# Designing a minibinder against a VRR-NUC domain protein

The target is a VRR-NUC domain-containing protein from Candidatus Magasanikbacteria: MRPKSLKEKQIRQQVISYIKMKGYFWWYNLQGLGCFLGLPDIFLLCKGQLLGIEFKTEKGMQSDMQKNFEQLFGEHGGLYYVVRKLEDFLEIEKIFNYKIWRKSSISKSTS

The starting design is an 86-residue minibinder: MSMEEMREIARKFVEELKKRLKNILWINVVERDGEIFVMAGEPNEEDEEPDIFKLIIEPDGVKVPESDYEDAQELVREIVEKVLSQ

Predicted structure:
């Protein structure tokens, strides 16, 4: 079961370590009583853009609640990404640094 | 420093870190915008946050970032001192 929690935890650790080293503003979303169902693992706020980032293994799938959140978040202008390896975030970072204030919305094909 | 010199420091740092740590699960070396970021993770079953070892290598010098774990930061400093003395 390669896509199980240990592999996902390592991917999360790698990406969050990079986020911390770069000094981005981010926080964990903890599922609890009264929270919105399907929240991504973290939010990252940079240059006025709110990014929701969900960590998954290579074969990992979003839950129905996560898919619902993603749709609603996008409809209200949020940016939602599924990140499966450090390189996925590095590509988001490139786009983020050059395009966030321009809002290239139809290009939501990023990871 | 040149990028080649920076890469050599990163290589030596990773070599020494592997000797010092027994349970490294992952190591990443990222080159971005003329800097090199070195990160390594060791699981901490007693804590939600892993033990993370961090180094930033810039043309102007080597930086040891602040860490949530003082022991990890101190080990990184020790390794940097060893590597730069070679």
């Amino acid at each position: 079961m390669r896509p199980k929690s240990l592999k996902e935890k390592q991917i999360r650790q790698q990406v969050i370590s990079y986020i911390k080293m770069k000094g981005y503003f981010w926080w964990y979303n903890l599922q609890g009583l009264g929270c919105f169902l399907g929240l991504p693992d973290i939010f990252l706020l940079c240059k006025g853009q709110l990014l929701g980032i969900e960590f998954k293994t290579e074969k990992g799938m979003q839950s129905d609640m996560q898919k619902n959140f993603e749709q609603l978040f996008g409809e209200h202008g949020g940016l939602y990404y599924v990140v499966r390896k450090l390189e996925d975030f590095l590509e988001i970072e490139k786009i983020f640094n050059y395009k966030i204030w321009r809002k290239s919305s139809i290009s939501k094909s990023t990871s | 420093m040149s990028m080649e010199e920076m890469r050599e420091i990163a290589r030596k740092f990773v070599e020494e870190l592997k000797k010092r740590l027994k349970n490294i699960l992952w190591i990443n070396v990222v080159e971005r915008d003329g800097e090199i970021f070195v990160m390594a993770g060791e699981p901490n079953e007693e804590d939600e946050e892993p033990d993370i070892f961090k180094l930033i290598i810039e043309p102007d010098g080597v930086k040891v970032p602040e860490s949530d774990y003082e022991d990890a930061q101190e080990l990184v400093r020790e390794i940097v001192e060893k590597v730069l003395s070679q």

The site is mostly helical. One stretch of the target presents polar Q13, Q14 and S17, followed by Y18, K20, M21 and K22, while a second contributes L86, L90 and E93. The binder lays a sheet across this surface, using W26, N28, V30 and R32 from strand 1, F37 and M39 from strand 2, and K54 and I56 from strand 3.

All structures and binding effects here come from computation, and none has been measured. Each variant makes one swap in the baseline, the best design so far, and is compared with it.

## Strands 1 and 3

What does N28D do on strand 1? It is predicted to improve binding and enters the baseline. Like the asparagine, the aspartate hydrogen-bonds to target Q14 and rests against target L86. The pose shifts, however: binder E49 gains a salt bridge to target K9, and binder M39 loses touch with target S17. With the local contacts unchanged, the benefit may come from the added negative charge or the adjusted fit.

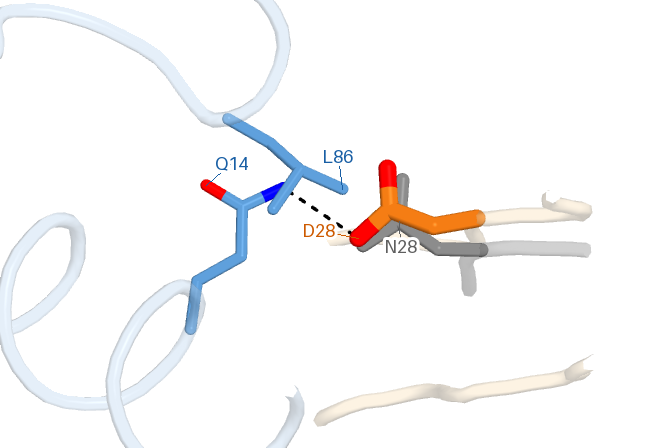
N28D beside target Q14 and L86, with the old side chain in gray, the new one in orange and target residues in blue. Each close-up shows one of several predicted models, with close polar atoms joined by dashes; the text follows the consensus of the predictions, so the two can differ.

How does W26L fare, two positions away? It ranks far worse than the baseline. The tryptophan lies against target Q13 and Q14, whereas the leucine variant cannot be placed reliably on the target. A broad, flat ring can cover glutamine side chains in a way that a smaller, branched group probably cannot. The binder keeps W26.

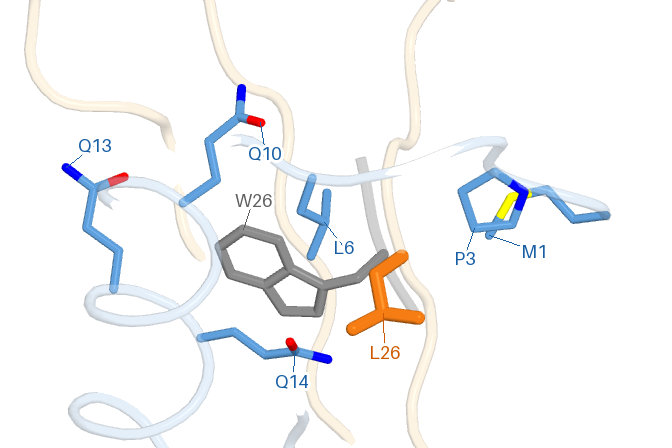
W26L laid onto the earlier design's pose, near target L6, Q10, Q13 and Q14.

What follows from reversing a charge on strand 3 with K54E? Computed binding goes up, and this variant becomes the baseline. The glutamate keeps the lysine's contact with target M21 and adds a hydrogen bond to target S17. Elsewhere, binder D33 pairs with target K22, binder M39 regains target S17, and binder P65 meets target M21. A carboxylate is a good acceptor for a serine hydroxyl, and its charge may also suit nearby target K20.

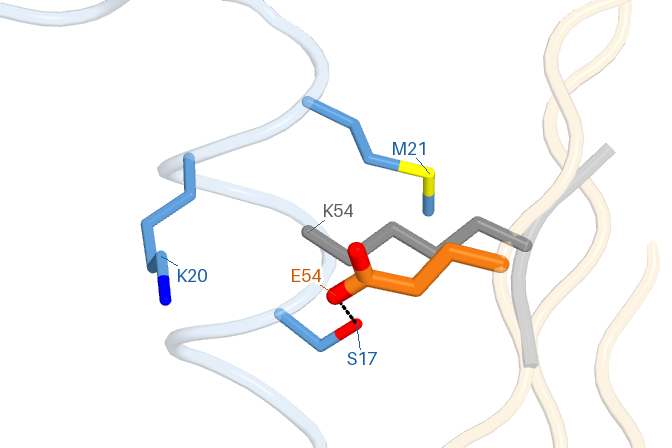
K54E with target S17, K20 and M21.

What about L55Y, next along the strand? This variant scores far below the baseline and is dropped. The leucine only grazes target M21, and with tyrosine no dependable binding arrangement emerges. Neighbouring side chains on a strand usually point to opposite faces, so the larger ring may disturb the binder's own core. The target contacts alone do not explain the loss.

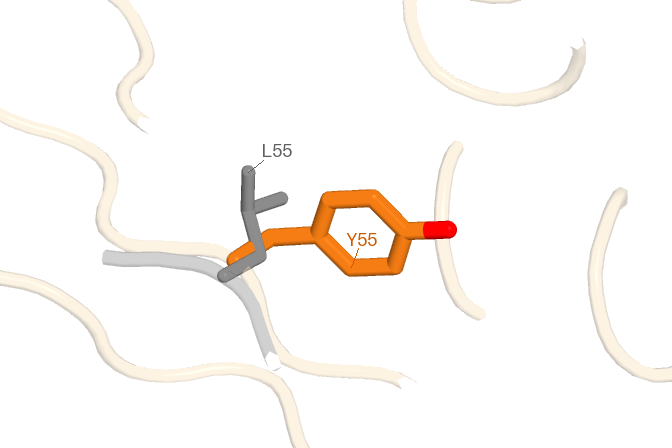
L55Y, with no target residue close enough to be drawn.

## Strand 2 and the end of strand 1

How does M39F on strand 2 compare? It comes out ahead in the prediction and is carried forward. The methionine touches target S17, Y18 and M21; the phenylalanine keeps these partners and also reaches target L86. Its rigid ring plausibly fills the hydrophobic space between the two target stretches more completely than a slender, flexible chain does.

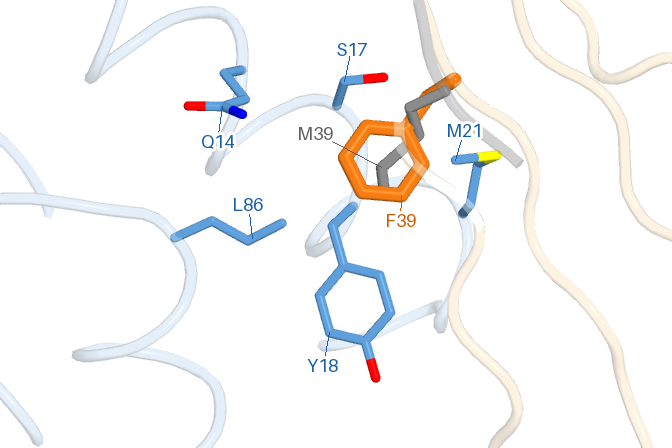
M39F among target Q14, S17, Y18, M21 and L86.

What happens when R32Q removes a charge from strand 1? Computed binding goes down, so the arginine stays. It forms a salt bridge with target E93, though it also sits near the like charge of target K94. Glutamine instead hydrogen-bonds to target Y18 and K22. The salt bridge appears to be worth more than the new bonds and any relief from repulsion.

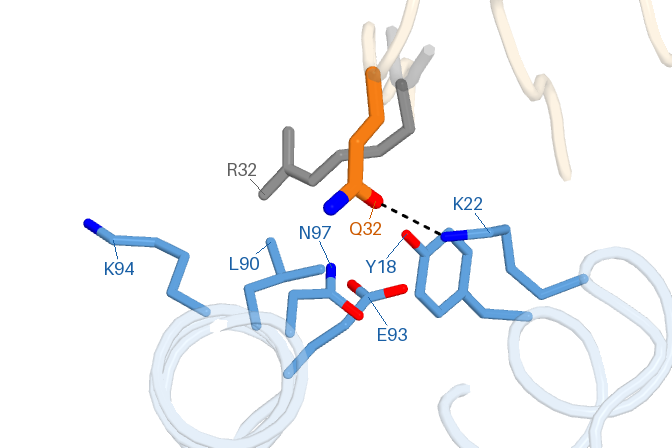
R32Q with target Y18, K22, L90, E93 and K94.

Where does V38M, on strand 2, rank? It is about level with the baseline and is not adopted. The pose shifts, but methionine, like valine, only brushes target M21. Although this position lies between two interface residues, it probably faces away from the target, so extra length adds little contact.

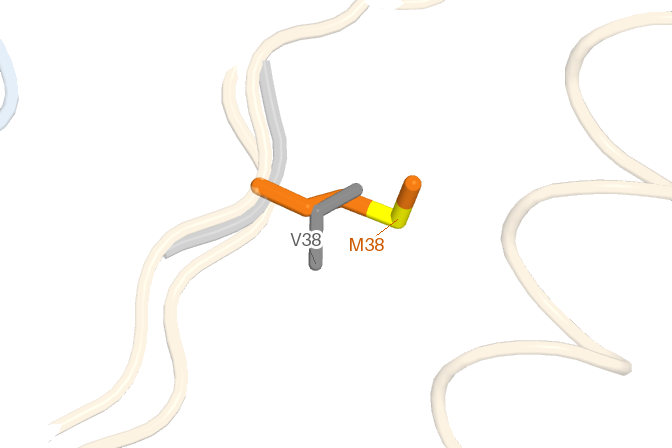
V38M with the old binder laid onto the new pose and no target residue near enough to show.

## A binder loop and helix 1

What is the effect of P43D, in the loop after strand 2? The variant scores above the baseline and takes its place. Neither proline nor aspartate makes lasting contact with the target, and a salt bridge between binder E48 and target K9 is lost. The contacts therefore do not explain the gain, though altered loop flexibility or overall charge could contribute.

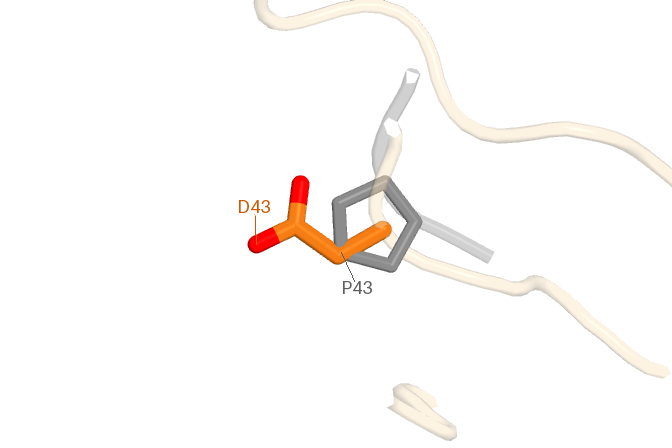
P43D, with no target residue within drawing range.

How does the prediction respond to K18E in the binder's first helix? Computed binding is essentially unchanged, and the lysine is retained. Neither side chain has a steady partner on the target. This suggests that making the binder more negative is not enough in itself, and that the location of a charge matters.

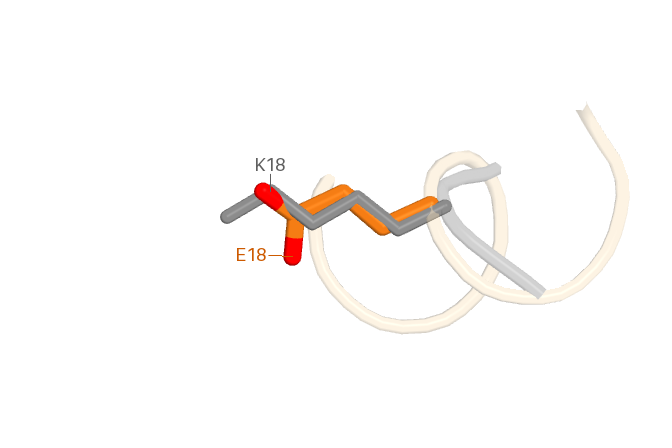
The binder's K18E swap, with no target residue close enough to appear.

## The sheet face and its neighbouring loop

What does E54K, a return to the starting residue, do on strand 3? It is predicted to impair binding, so glutamate stays. Lysine still touches target M21 but loses the hydrogen bond to target S17. Binder I56 and P65 also lose contact with that methionine, and binder E49 loses its salt bridge to target K9. The reversal agrees with the earlier swap here and suggests that glutamate helps seat the surrounding residues.

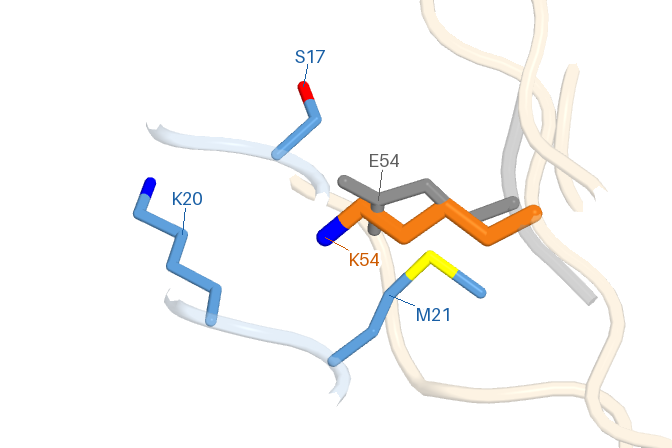
E54K beside target S17, K20 and M21.

How does a different aromatic ring, W26Y, perform on strand 1? It ranks worse and is set aside. In this baseline the tryptophan spans target L6, Q10, Q13 and Q14, of which tyrosine keeps only L6 and Q14. Binder D33 gains a salt bridge to target K22 and binder F39 touches target S17, while binder E49 loses its bridge to target K9. The single ring seems to preserve a pose where leucine does not, yet covers less of the site than tryptophan.

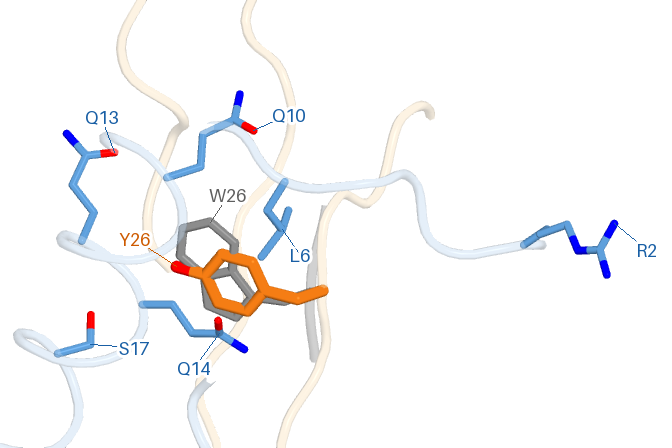
W26Y with target R2, L6, Q10, Q13, Q14 and S17.

What comes of F37M on strand 2? The variant falls behind in the prediction, and the baseline stands. Both side chains lie against target Y18, M21 and K22. Salt bridges form from binder D33 to target K22 and from binder E48 to target K9, but binder P65 parts from target M21. Having the same partners need not mean fitting them equally well, and the flat ring may be the closer match.

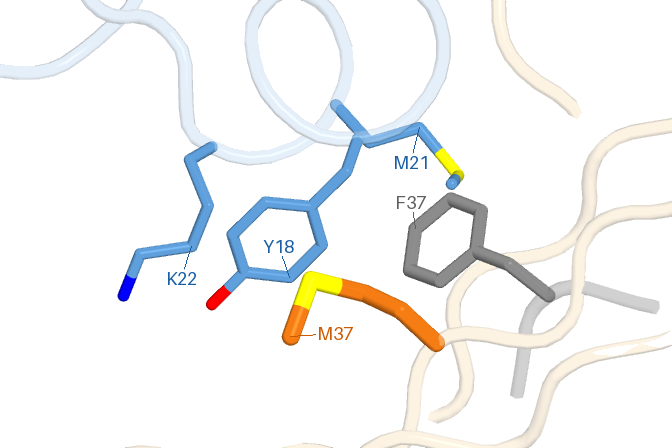
F37M against target Y18, M21 and K22.

What happens when E49Q neutralises a loop residue? It scores about the same as the baseline and is not carried forward. The glutamate lies against target K9 and forms a salt bridge with it, whereas glutamine makes only glancing contact with target K9 and Q13. This ion pair apparently contributes little, as is common where water competes for exposed charges.

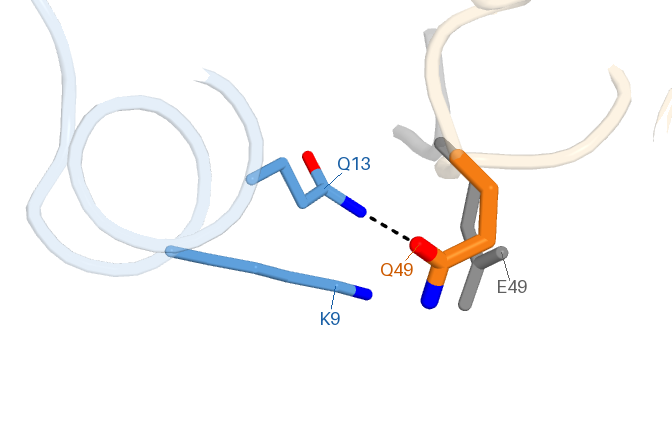
E49Q near target K9 and Q13.

## Side chains along the target's helical surface

How does F39V affect strand 2's side of the interface? Computed binding drops sharply, and phenylalanine is kept. In this baseline the ring touches target Q14, Y18, M21 and L86, while valine reaches only M21. The order at this position, phenylalanine ahead of methionine and far ahead of valine, suggests that the site rewards a large hydrophobic side chain with enough reach to span it.

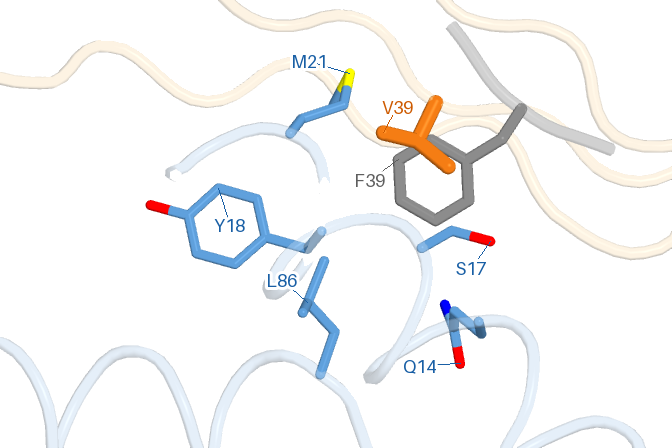
F39V among target Q14, S17, Y18, M21 and L86.

Where does F37L land? It scores below the baseline and is discarded. Leucine retains the contacts with target Y18, M21 and K22, and binder D33 gains a salt bridge to target K22, so the contacts do not account for the decline. Since methionine also ranks worse here, the preference is probably for an aromatic shape as well as a hydrophobic surface.

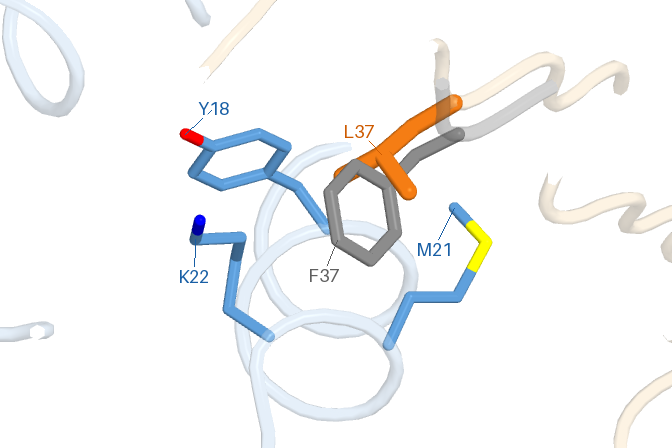
F37L against target Y18, M21 and K22.

What does W26N, a small amide on strand 1, bring? It is predicted to impair binding severely and is not kept. The tryptophan covers target L6, Q10, Q13 and Q14, but the asparagine variant yields no trustworthy pose. An amide could in principle hydrogen-bond to the glutamines, yet it likely offers too little surface to replace the ring.

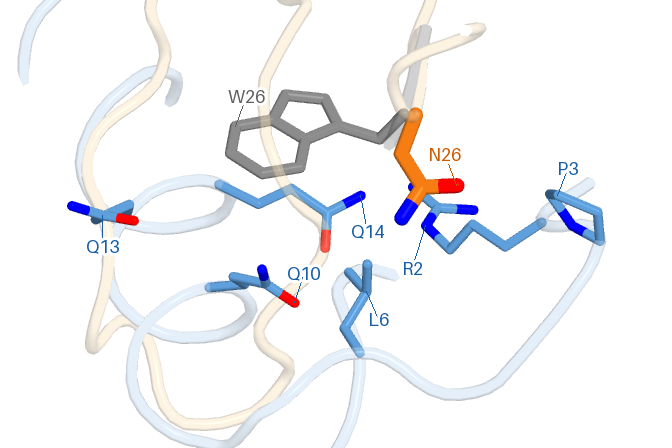
W26N laid onto the earlier design's pose, beside target L6, Q10, Q13 and Q14.

And how does the longer amide of W26Q do? It comes out far behind in the prediction, leaving tryptophan in place. The binder's placement is again too uncertain to say what replaces the ring's contacts with target L6, Q10, Q13 and Q14. Together with the other swaps here, this points to a need for broad aromatic surface, even though most of the partners are polar.

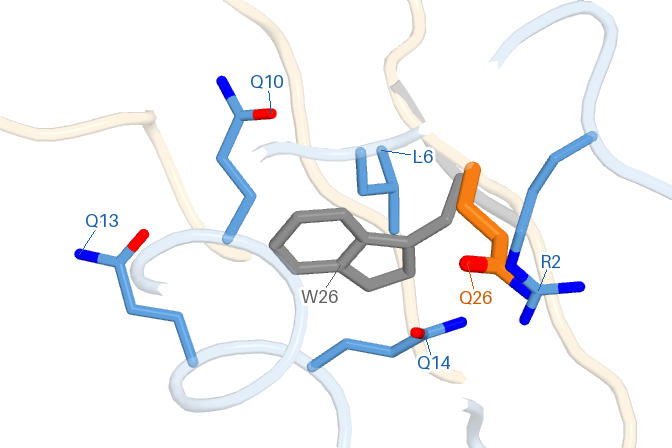
W26Q overlaid on the earlier design's pose, with target R2, L6, Q10, Q13 and Q14.

What is the result of E54Y on strand 3? The variant ranks far worse, and the baseline is unchanged. Glutamate hydrogen-bonds to target S17 and rests on target M21, whereas the tyrosine variant has no reliable modelled position on the target. Tyrosine can also form hydrogen bonds, but it lacks the negative charge, and its stiff ring may be too bulky for a spot that accommodates flexible glutamate or lysine.

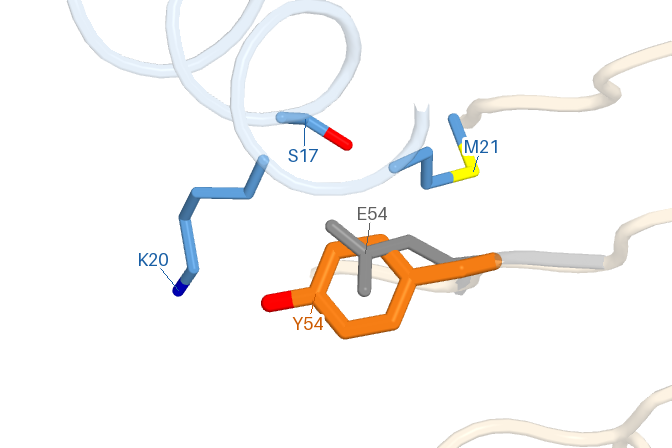
E54Y laid onto the earlier design's pose, near target S17, K20 and M21.

## The whole interface

The best design carries N28D, M39F, P43D and K54E. It ranks far better than the starting design, and its interface is predicted with confidence.

Its sequence is: MSMEEMREIARKFVEELKKRLKNILWIDVVERDGEIFVFAGEDNEEDEEPDIFELIIEPDGVKVPESDYEDAQELVREIVEKVLSQ

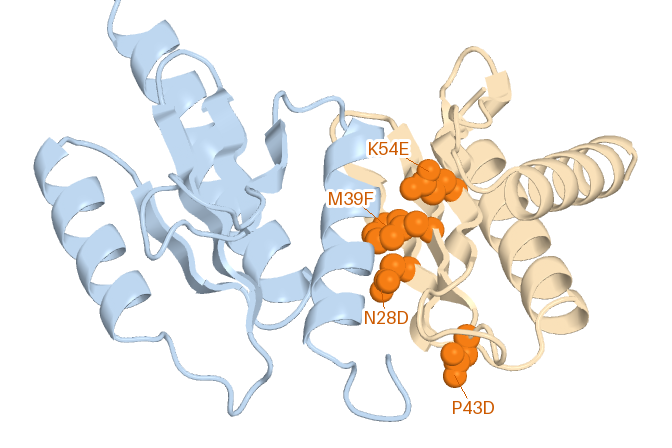
The final complex, with the target in pale blue, the binder in pale orange and the side chains that differ from the start as orange spheres.

The predictions favor a sheet that presents large aromatic side chains to the target's helices. Binder position 26 prefers tryptophan, lying across target L6, Q10, Q13 and Q14. Positions 37 and 39 prefer phenylalanine around target Y18 and M21, with 39 also reaching target L86. Binder V30 adds contact with target Y18 and L90, and binder I56 and P65 with target M21, although no swap tests these positions.

Around this patch, the predictions favor specific charged residues on the binder: aspartate at 28 by target Q14, glutamate at 54 by target S17, and arginine at 32 opposite target E93. Aspartate is also preferred to proline at loop position 43, without an evident contact to explain it, while the salt bridge from binder E49 to target K9 appears dispensable.

For predicted binding, the swaps to avoid are those that shrink the aromatic side chains at binder positions 26, 37 and 39, put tyrosine at 54 or 55, restore lysine at 54, or trade the salt bridge at 32 for glutamine's hydrogen bonds.